The target is a DUF4440 domain-containing protein from Pseudomonadota.

Target sequence: MNGIETIARYEAALRDAMLANDVVTLSELIDDDLVFTAPDGQVLSKDDDLDAHRARLLRLHRLDIIETRSRRVGEMVVTVTKAELSGHFGSTPIDGQFAYTRLWRASGARWRVIAGHASRIG

The starting design is a 94-residue minibinder: MKALAPGLSKPDEKGNMTALVIIKEKVFLLDLDYKNEKIKKVYKNKKRKFEPVSVEEIEELGVDPEDLLKFIIELQKKDPSKIMSYEEFEEEVK

A model of the two together, with the target as the first chain:
Amino acid sequence: MNGIETIARYEAALRDAMLANDVVTLSELIDDDLVFTAPDGQVLSKDDDLDAHRARLLRLHRLDIIETRSRRVGEMVVTVTKAELSGHFGSTPIDGQFAYTRLWRASGARWRVIAGHASRIG
Amino acid sequence: MKALAPGLSKPDEKGNMTALVIIKEKVFLLDLDYKNEKIKKVYKNKKRKFEPVSVEEIEELGVDPEDLLKFIIELQKKDPSKIMSYEEFEEEVK
């Protein structure tokens, strides 16, 4: 099976889990060794990301995927997902378009994010 | 394919910019100065962290750091969301 077709479903599942603060699903989709560069330049671990969701510091009420581009790179699939976000991080509002770059790697029967980078684009 | 730069931030007021780069399946984060066109720092993706490394790590993978920097800057100007390799970028500018 082509990893690119499968990854579209994983990107959608990640979006749904982020929107719902579904820590259980997020924990299944994110590799334990994740390193993620947030839009403000902070470098976050998996635990950092899950803690923000668990504590409801990140509270999104809109995460609409505009498009996802993907490309196979060896054993990985690289995605760039453009999305419209609305919500808050703590007391700071989030509103606008963001590009999430994710590196997905197969692990058994599943795919997990092993690295990521997010940037505001509009 | 020599290099991909799929994750580019917008430069800030001082020209600070980050770029997530993939070379031969290895992942790097570059901290660069968009205004002065310089690579400030290179990090290699390790388990749970980005570890500082020298620019030589990029050279050892067969990529000229100055060419990589030019590619990143031009990609940021044209379409930073494109998953385009350095080779593909050069073909389009012919």

The site lies mostly on the target's strands, where nonpolar residues such as Val35, Val78, Val80 and Leu103 sit alongside polar Thr101 and His117 and positively charged Arg69, Arg71 and Lys82. All structures and binding effects here are inferred by computation rather than observed. Each round mutates one binder residue in the current lead, the best design so far.

## Round 1: Ile83 to Leu

With Ile83 to Leu, the binder is predicted to fall far short of the starting design. This loop isoleucine rests against target Arg69, Ser70, Arg71 and Val80, and its backbone hydrogen-bonds to Arg71. Leucine only moves a branch point, but the variant cannot be placed reliably, so the cause is unclear.

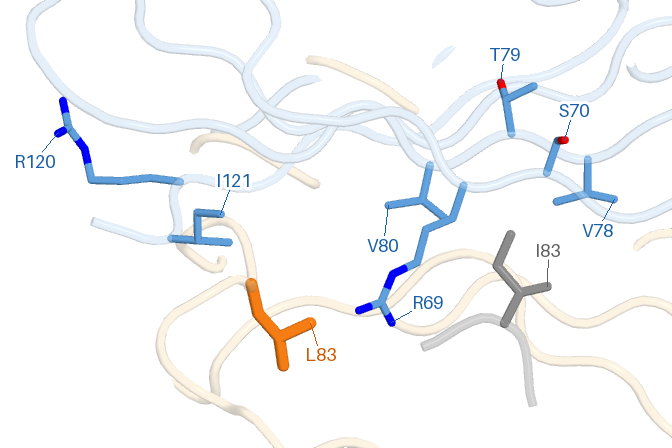
Ile83 to Leu, overlaid on the earlier pose near target Arg69, Ser70 and Val80, with the old side chain gray, the new one orange and target residues blue. Here and below, any dashes link polar atoms that lie close in one sampled model; a bond that most other predictions lack is treated as absent in the text.

## Round 2: Gly7 to Ala

Following Gly7 to Ala, the design is expected to bind much less tightly. The loop glycine grazes target Thr101 and His117. Alanine packs against both, but binder Leu20 loses target His117 and binder Asp79 loses its salt bridge to target Arg69. Even a methyl group may be enough to shift the binder.

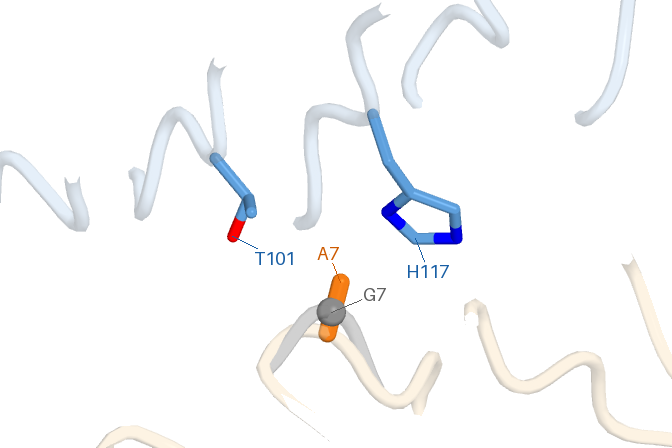
Gly7 to Ala beside target Thr101 and His117.

## Round 3: Gly7 to Leu

In the Gly7 to Leu variant, predicted binding is far weaker than in the current lead. Glycine's light contact gives way to a complex with no dependable arrangement. Together with alanine, this suggests the loop has little room for a side chain or needs glycine's backbone freedom.

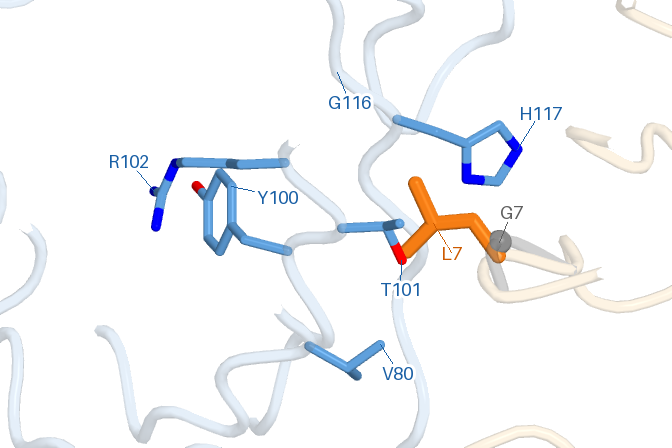
Gly7 to Leu, overlaid on the earlier pose near target Thr101 and His117.

## Round 4: Ile22 to Glu

With Ile22 to Glu present, the modelled hold loosens sharply. This first-strand isoleucine lies against target Val78 and Leu103, whereas the variant has no convincing placement. Burying a charge on that nonpolar patch is probably costly.

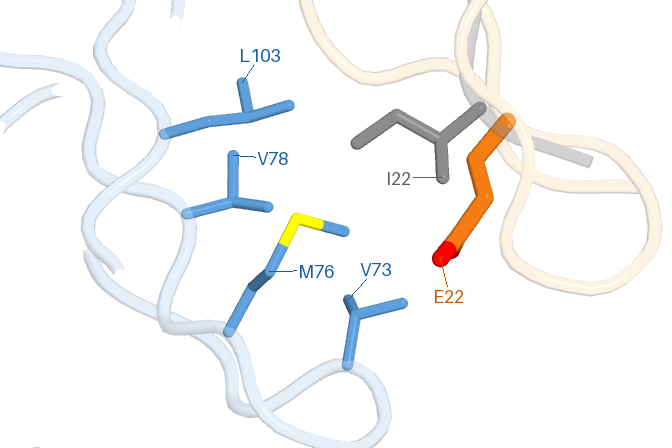
Ile22 to Glu, overlaid on the earlier pose near target Val78 and Leu103.

## Round 5: Leu8 to Phe

Leu8 to Phe is predicted to roughly match the current lead. The loop leucine skims target His117 and Ser119. Phenylalanine makes a backbone hydrogen bond to Ser119, perhaps offset by binder Asp79 and Ser81 losing their links to target Arg69 and Lys82. The starting design remains the lead.

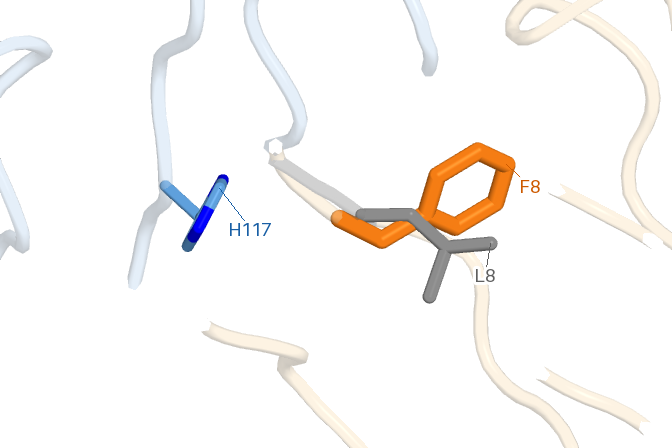
Leu8 to Phe beside target His117.

## Round 6: Asn45 to Gln

After Asn45 to Gln, the design is expected to bind more tightly. On the third strand, asparagine scarcely reaches target Val35, Ile114 and Ala115. Glutamine, one methylene longer, packs against Val35 and hydrogen-bonds to the Ile114 backbone. Binder Glu25 also gains a hydrogen bond to the target's Glu75 backbone, and binder Val27 meets target Ala115, so reach may be only part of the explanation. The mutation is carried forward.

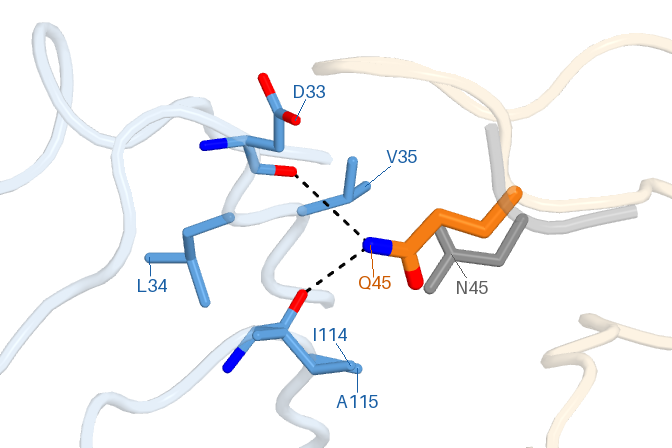
Asn45 to Gln with target Val35, Ile114 and Ala115.

## Round 7: Tyr34 to Phe

In the Tyr34 to Phe variant, computed binding is about as strong as in the current lead. Neither ring makes lasting target contact from this loop, so the hydroxyl appears unimportant to the interface. Tyrosine stays.

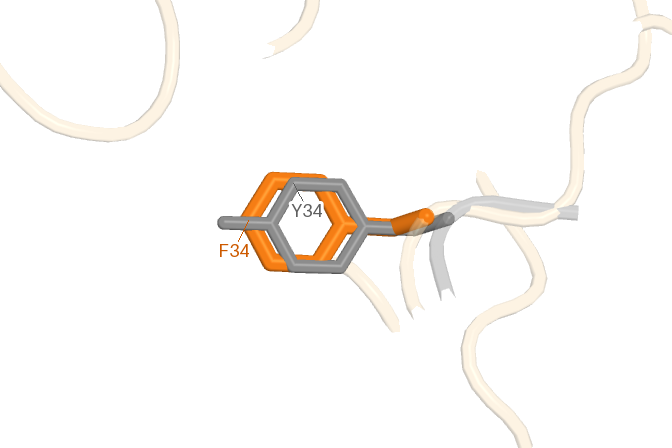
Tyr34 to Phe, with no target residue close enough to draw.

## Round 8: Ser81 to Thr

Once Ser81 to Thr is present, the predicted hold tightens. In the current lead, this loop serine hydrogen-bonds to target Arg69. Threonine keeps that bond, adds another through its backbone, and nestles against target Val80, Lys82 and Ile121. Its extra methyl plausibly fills space while the hydroxyl keeps its polar role. Although binder Glu25 loses its bond to target Glu75, Thr81 joins Gln45 in the lead.

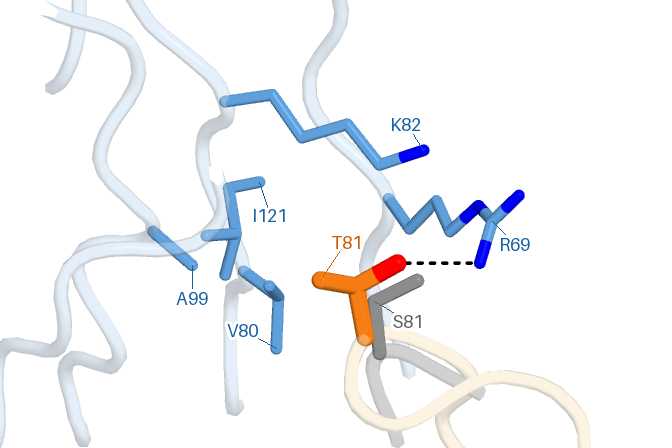
Ser81 to Thr among target Arg69, Val80, Lys82 and Ile121.

## Round 9: Thr18 to Asn

Thr18 to Asn stands about level with the current lead in predicted binding. Both residues hydrogen-bond from the first strand to target His117, suggesting either small polar group serves. Binder Leu8 gains a backbone hydrogen bond to target Ser119, but the mutation is not kept.

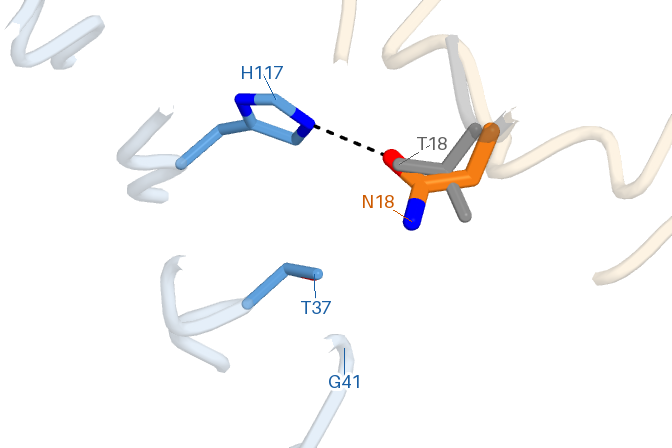
Thr18 to Asn near target Thr37, Gly41 and His117.

## Round 10: Ile83 to Leu

Following Ile83 to Leu, now alongside Gln45 and Thr81, the design is expected to bind about as tightly as the current lead. Leucine still touches target Arg69, Ser70, Arg71 and Val80, but gives up Val78, Thr79 and the backbone bond to Arg71. Binder Ile22 and Val27 also lose target Val78 and Ala115, respectively. The contrast with round 1 suggests that the retained mutations make the interface more forgiving. Isoleucine stays.

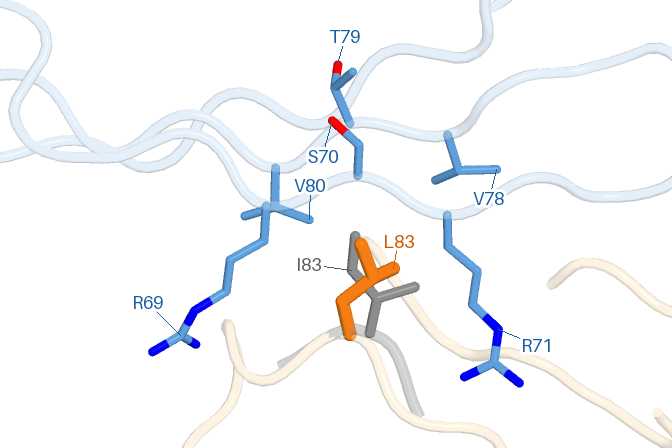
Ile83 to Leu against target Arg69, Ser70, Arg71 and Val80.

## Round 11: Val27 to Ile

In the Val27 to Ile variant, modelled affinity is essentially unchanged. Valine on the second strand touches target Ala115, and the larger isoleucine also reaches Leu103 and Ile114. Binder Leu4 and Glu25 pick up target Val73 and Gly74. The contacts do not explain the lack of gain, and valine stays.

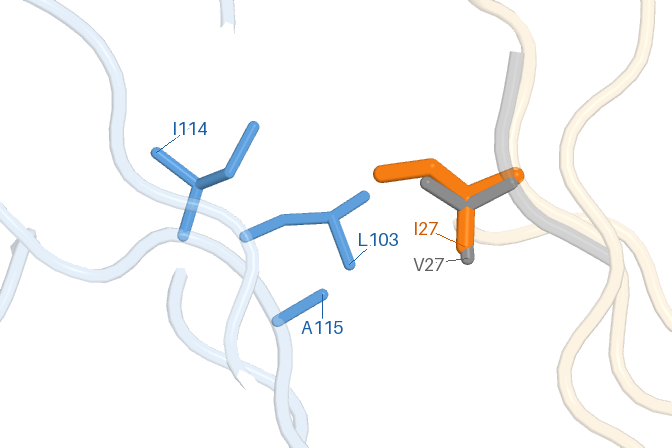
Val27 to Ile with target Leu103, Ile114 and Ala115.

## Round 12: Leu4 to Arg

With Leu4 to Arg in place, the hold is predicted to loosen. The loop leucine lies along target Arg71, while arginine touches target Val73 and brings a like charge near Arg71. Repulsion probably outweighs the contacts that binder Leu8 and Glu25 gain. Binder Val27 also loses target Ala115, and the mutation is dropped.

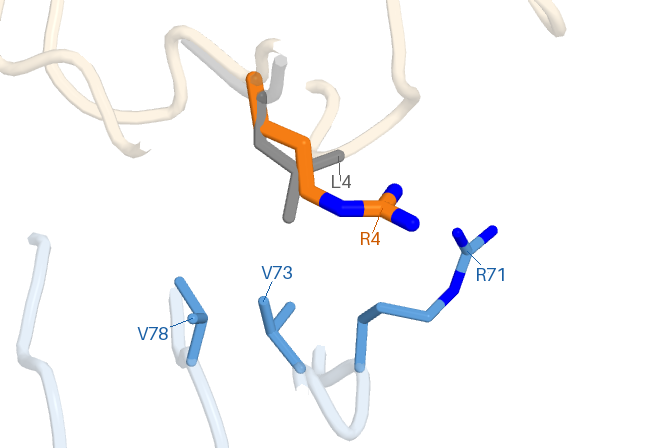
Leu4 to Arg near target Arg71, Val73 and Val78.

## Round 13: Lys41 to Gln

Lys41 to Gln is computed to perform much like the current lead. Neither residue engages the target steadily from this third-strand position, which may be why removing the charge matters little. Lysine stays.

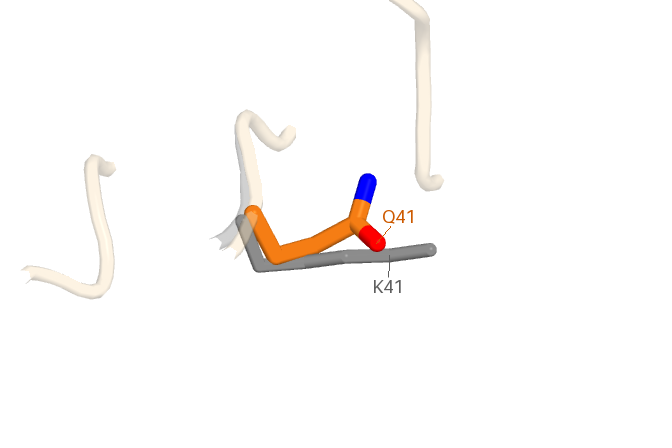
Lys41 to Gln, with no target residue in drawing range.

## Round 14: Leu20 to Val

After Leu20 to Val, the design is expected to bind less tightly. Both side chains meet target His117 from the first strand, but the shorter valine may cover its ring less well. Binder Val27 also loses target Ala115. Leucine is retained.

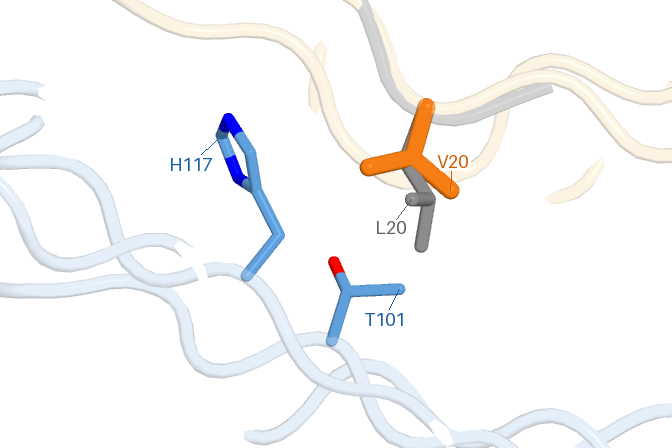
Leu20 to Val beside target Thr101 and His117.

## Round 15: Lys24 to Asp

In the Lys24 to Asp variant, predicted binding is about as strong as before. This loop position has no persistent target partner with either charge, consistent with the neutral result. The lead is unchanged.

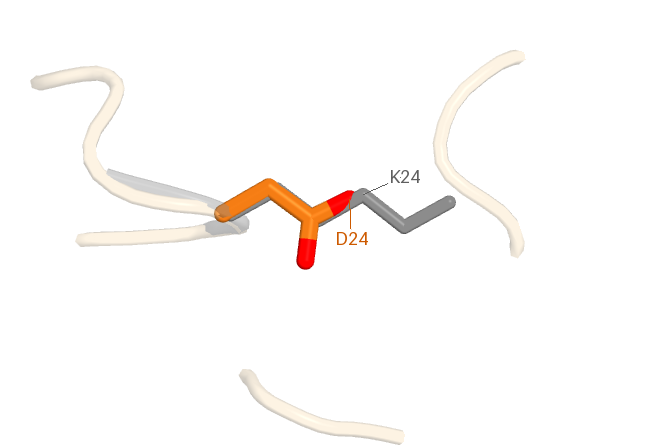
Lys24 to Asp, with no target residue near enough to show.

## Round 16: Gln45 to Asn

With the reversal Gln45 to Asn, the modelled hold stays about the same. Asparagine gives up the packing against target Val35 and the bond to the Ile114 backbone. Elsewhere, binder Glu25 shifts from target Met76 to Gly74, binder Val27 shifts from target Ala115 to Leu103, and binder Arg48 settles against target Asp33. These adjustments may compensate, or glutamine may matter less once Thr81 is present. Gln45 stays.

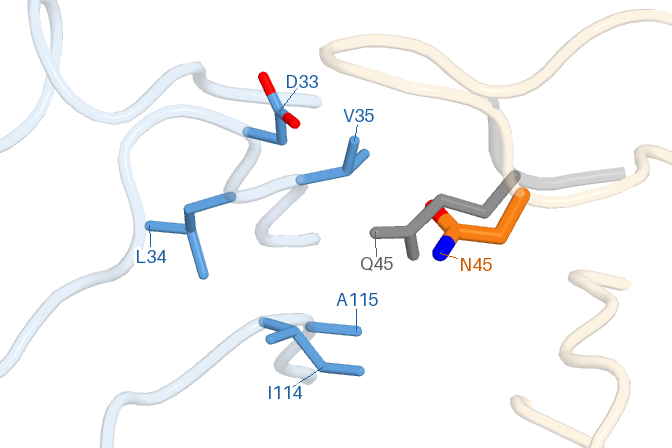
Gln45 to Asn with target Val35, Ile114 and Ala115.

## Round 17: Met1 to Gly

Met1 to Gly is predicted to be on a par with the current lead. The terminal methionine leans on target Arg71, whereas glycine makes no stable contact, and binder Glu25 gains target Gly74. Packing from a chain end probably contributes little. The mutation is not adopted.

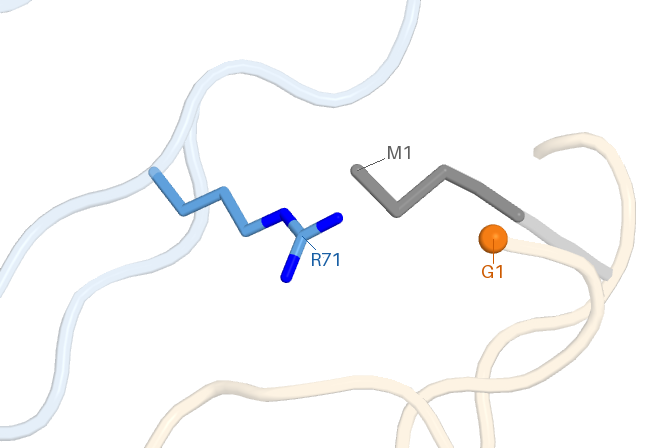
Met1 to Gly beside target Arg71.

## What the target wants

The best design carries Asn45 to Gln and Ser81 to Thr. It is predicted to bind far better than the start, with a confidently modelled interface.

Final sequence: MKALAPGLSKPDEKGNMTALVIIKEKVFLLDLDYKNEKIKKVYKQKKRKFEPVSVEEIEELGVDPEDLLKFIIELQKKDPTKIMSYEEFEEEVK

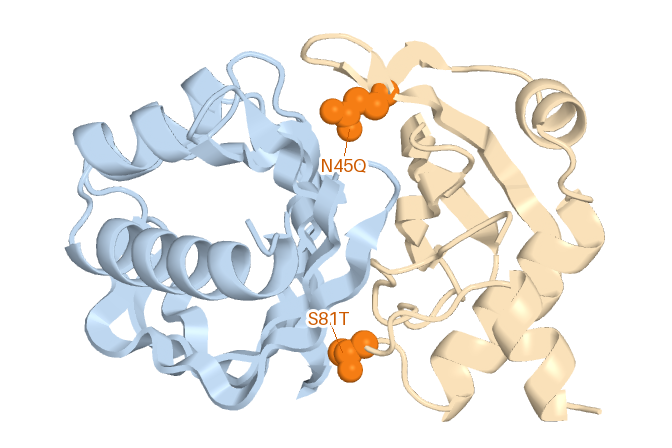
The final complex, with the target pale blue, the binder pale orange and the changed side chains, Gln45 and Thr81, as orange spheres.

The predictions favor nonpolar binder side chains against the target's strands: Ile22 on target Val78 and Leu103, Leu20 on target His117, and Ile83 by target Arg71 and Val80. Leucine at 83 is tolerated only in the improved design. Among the binder's polar positions, they favor threonine at 81, which combines packing with hydrogen bonds to target Arg69, and accept threonine or asparagine at 18. Glutamine at 45 helps alongside Ser81 but appears dispensable with Thr81.

The predictions argue against replacing binder Gly7 with a larger residue, placing an acid at 22, shortening Leu20, or putting a positive charge at 4 beside target Arg71. The mutations tried at binder positions 1, 8, 24, 27, 34 and 41 make little computed difference, even where they add contacts.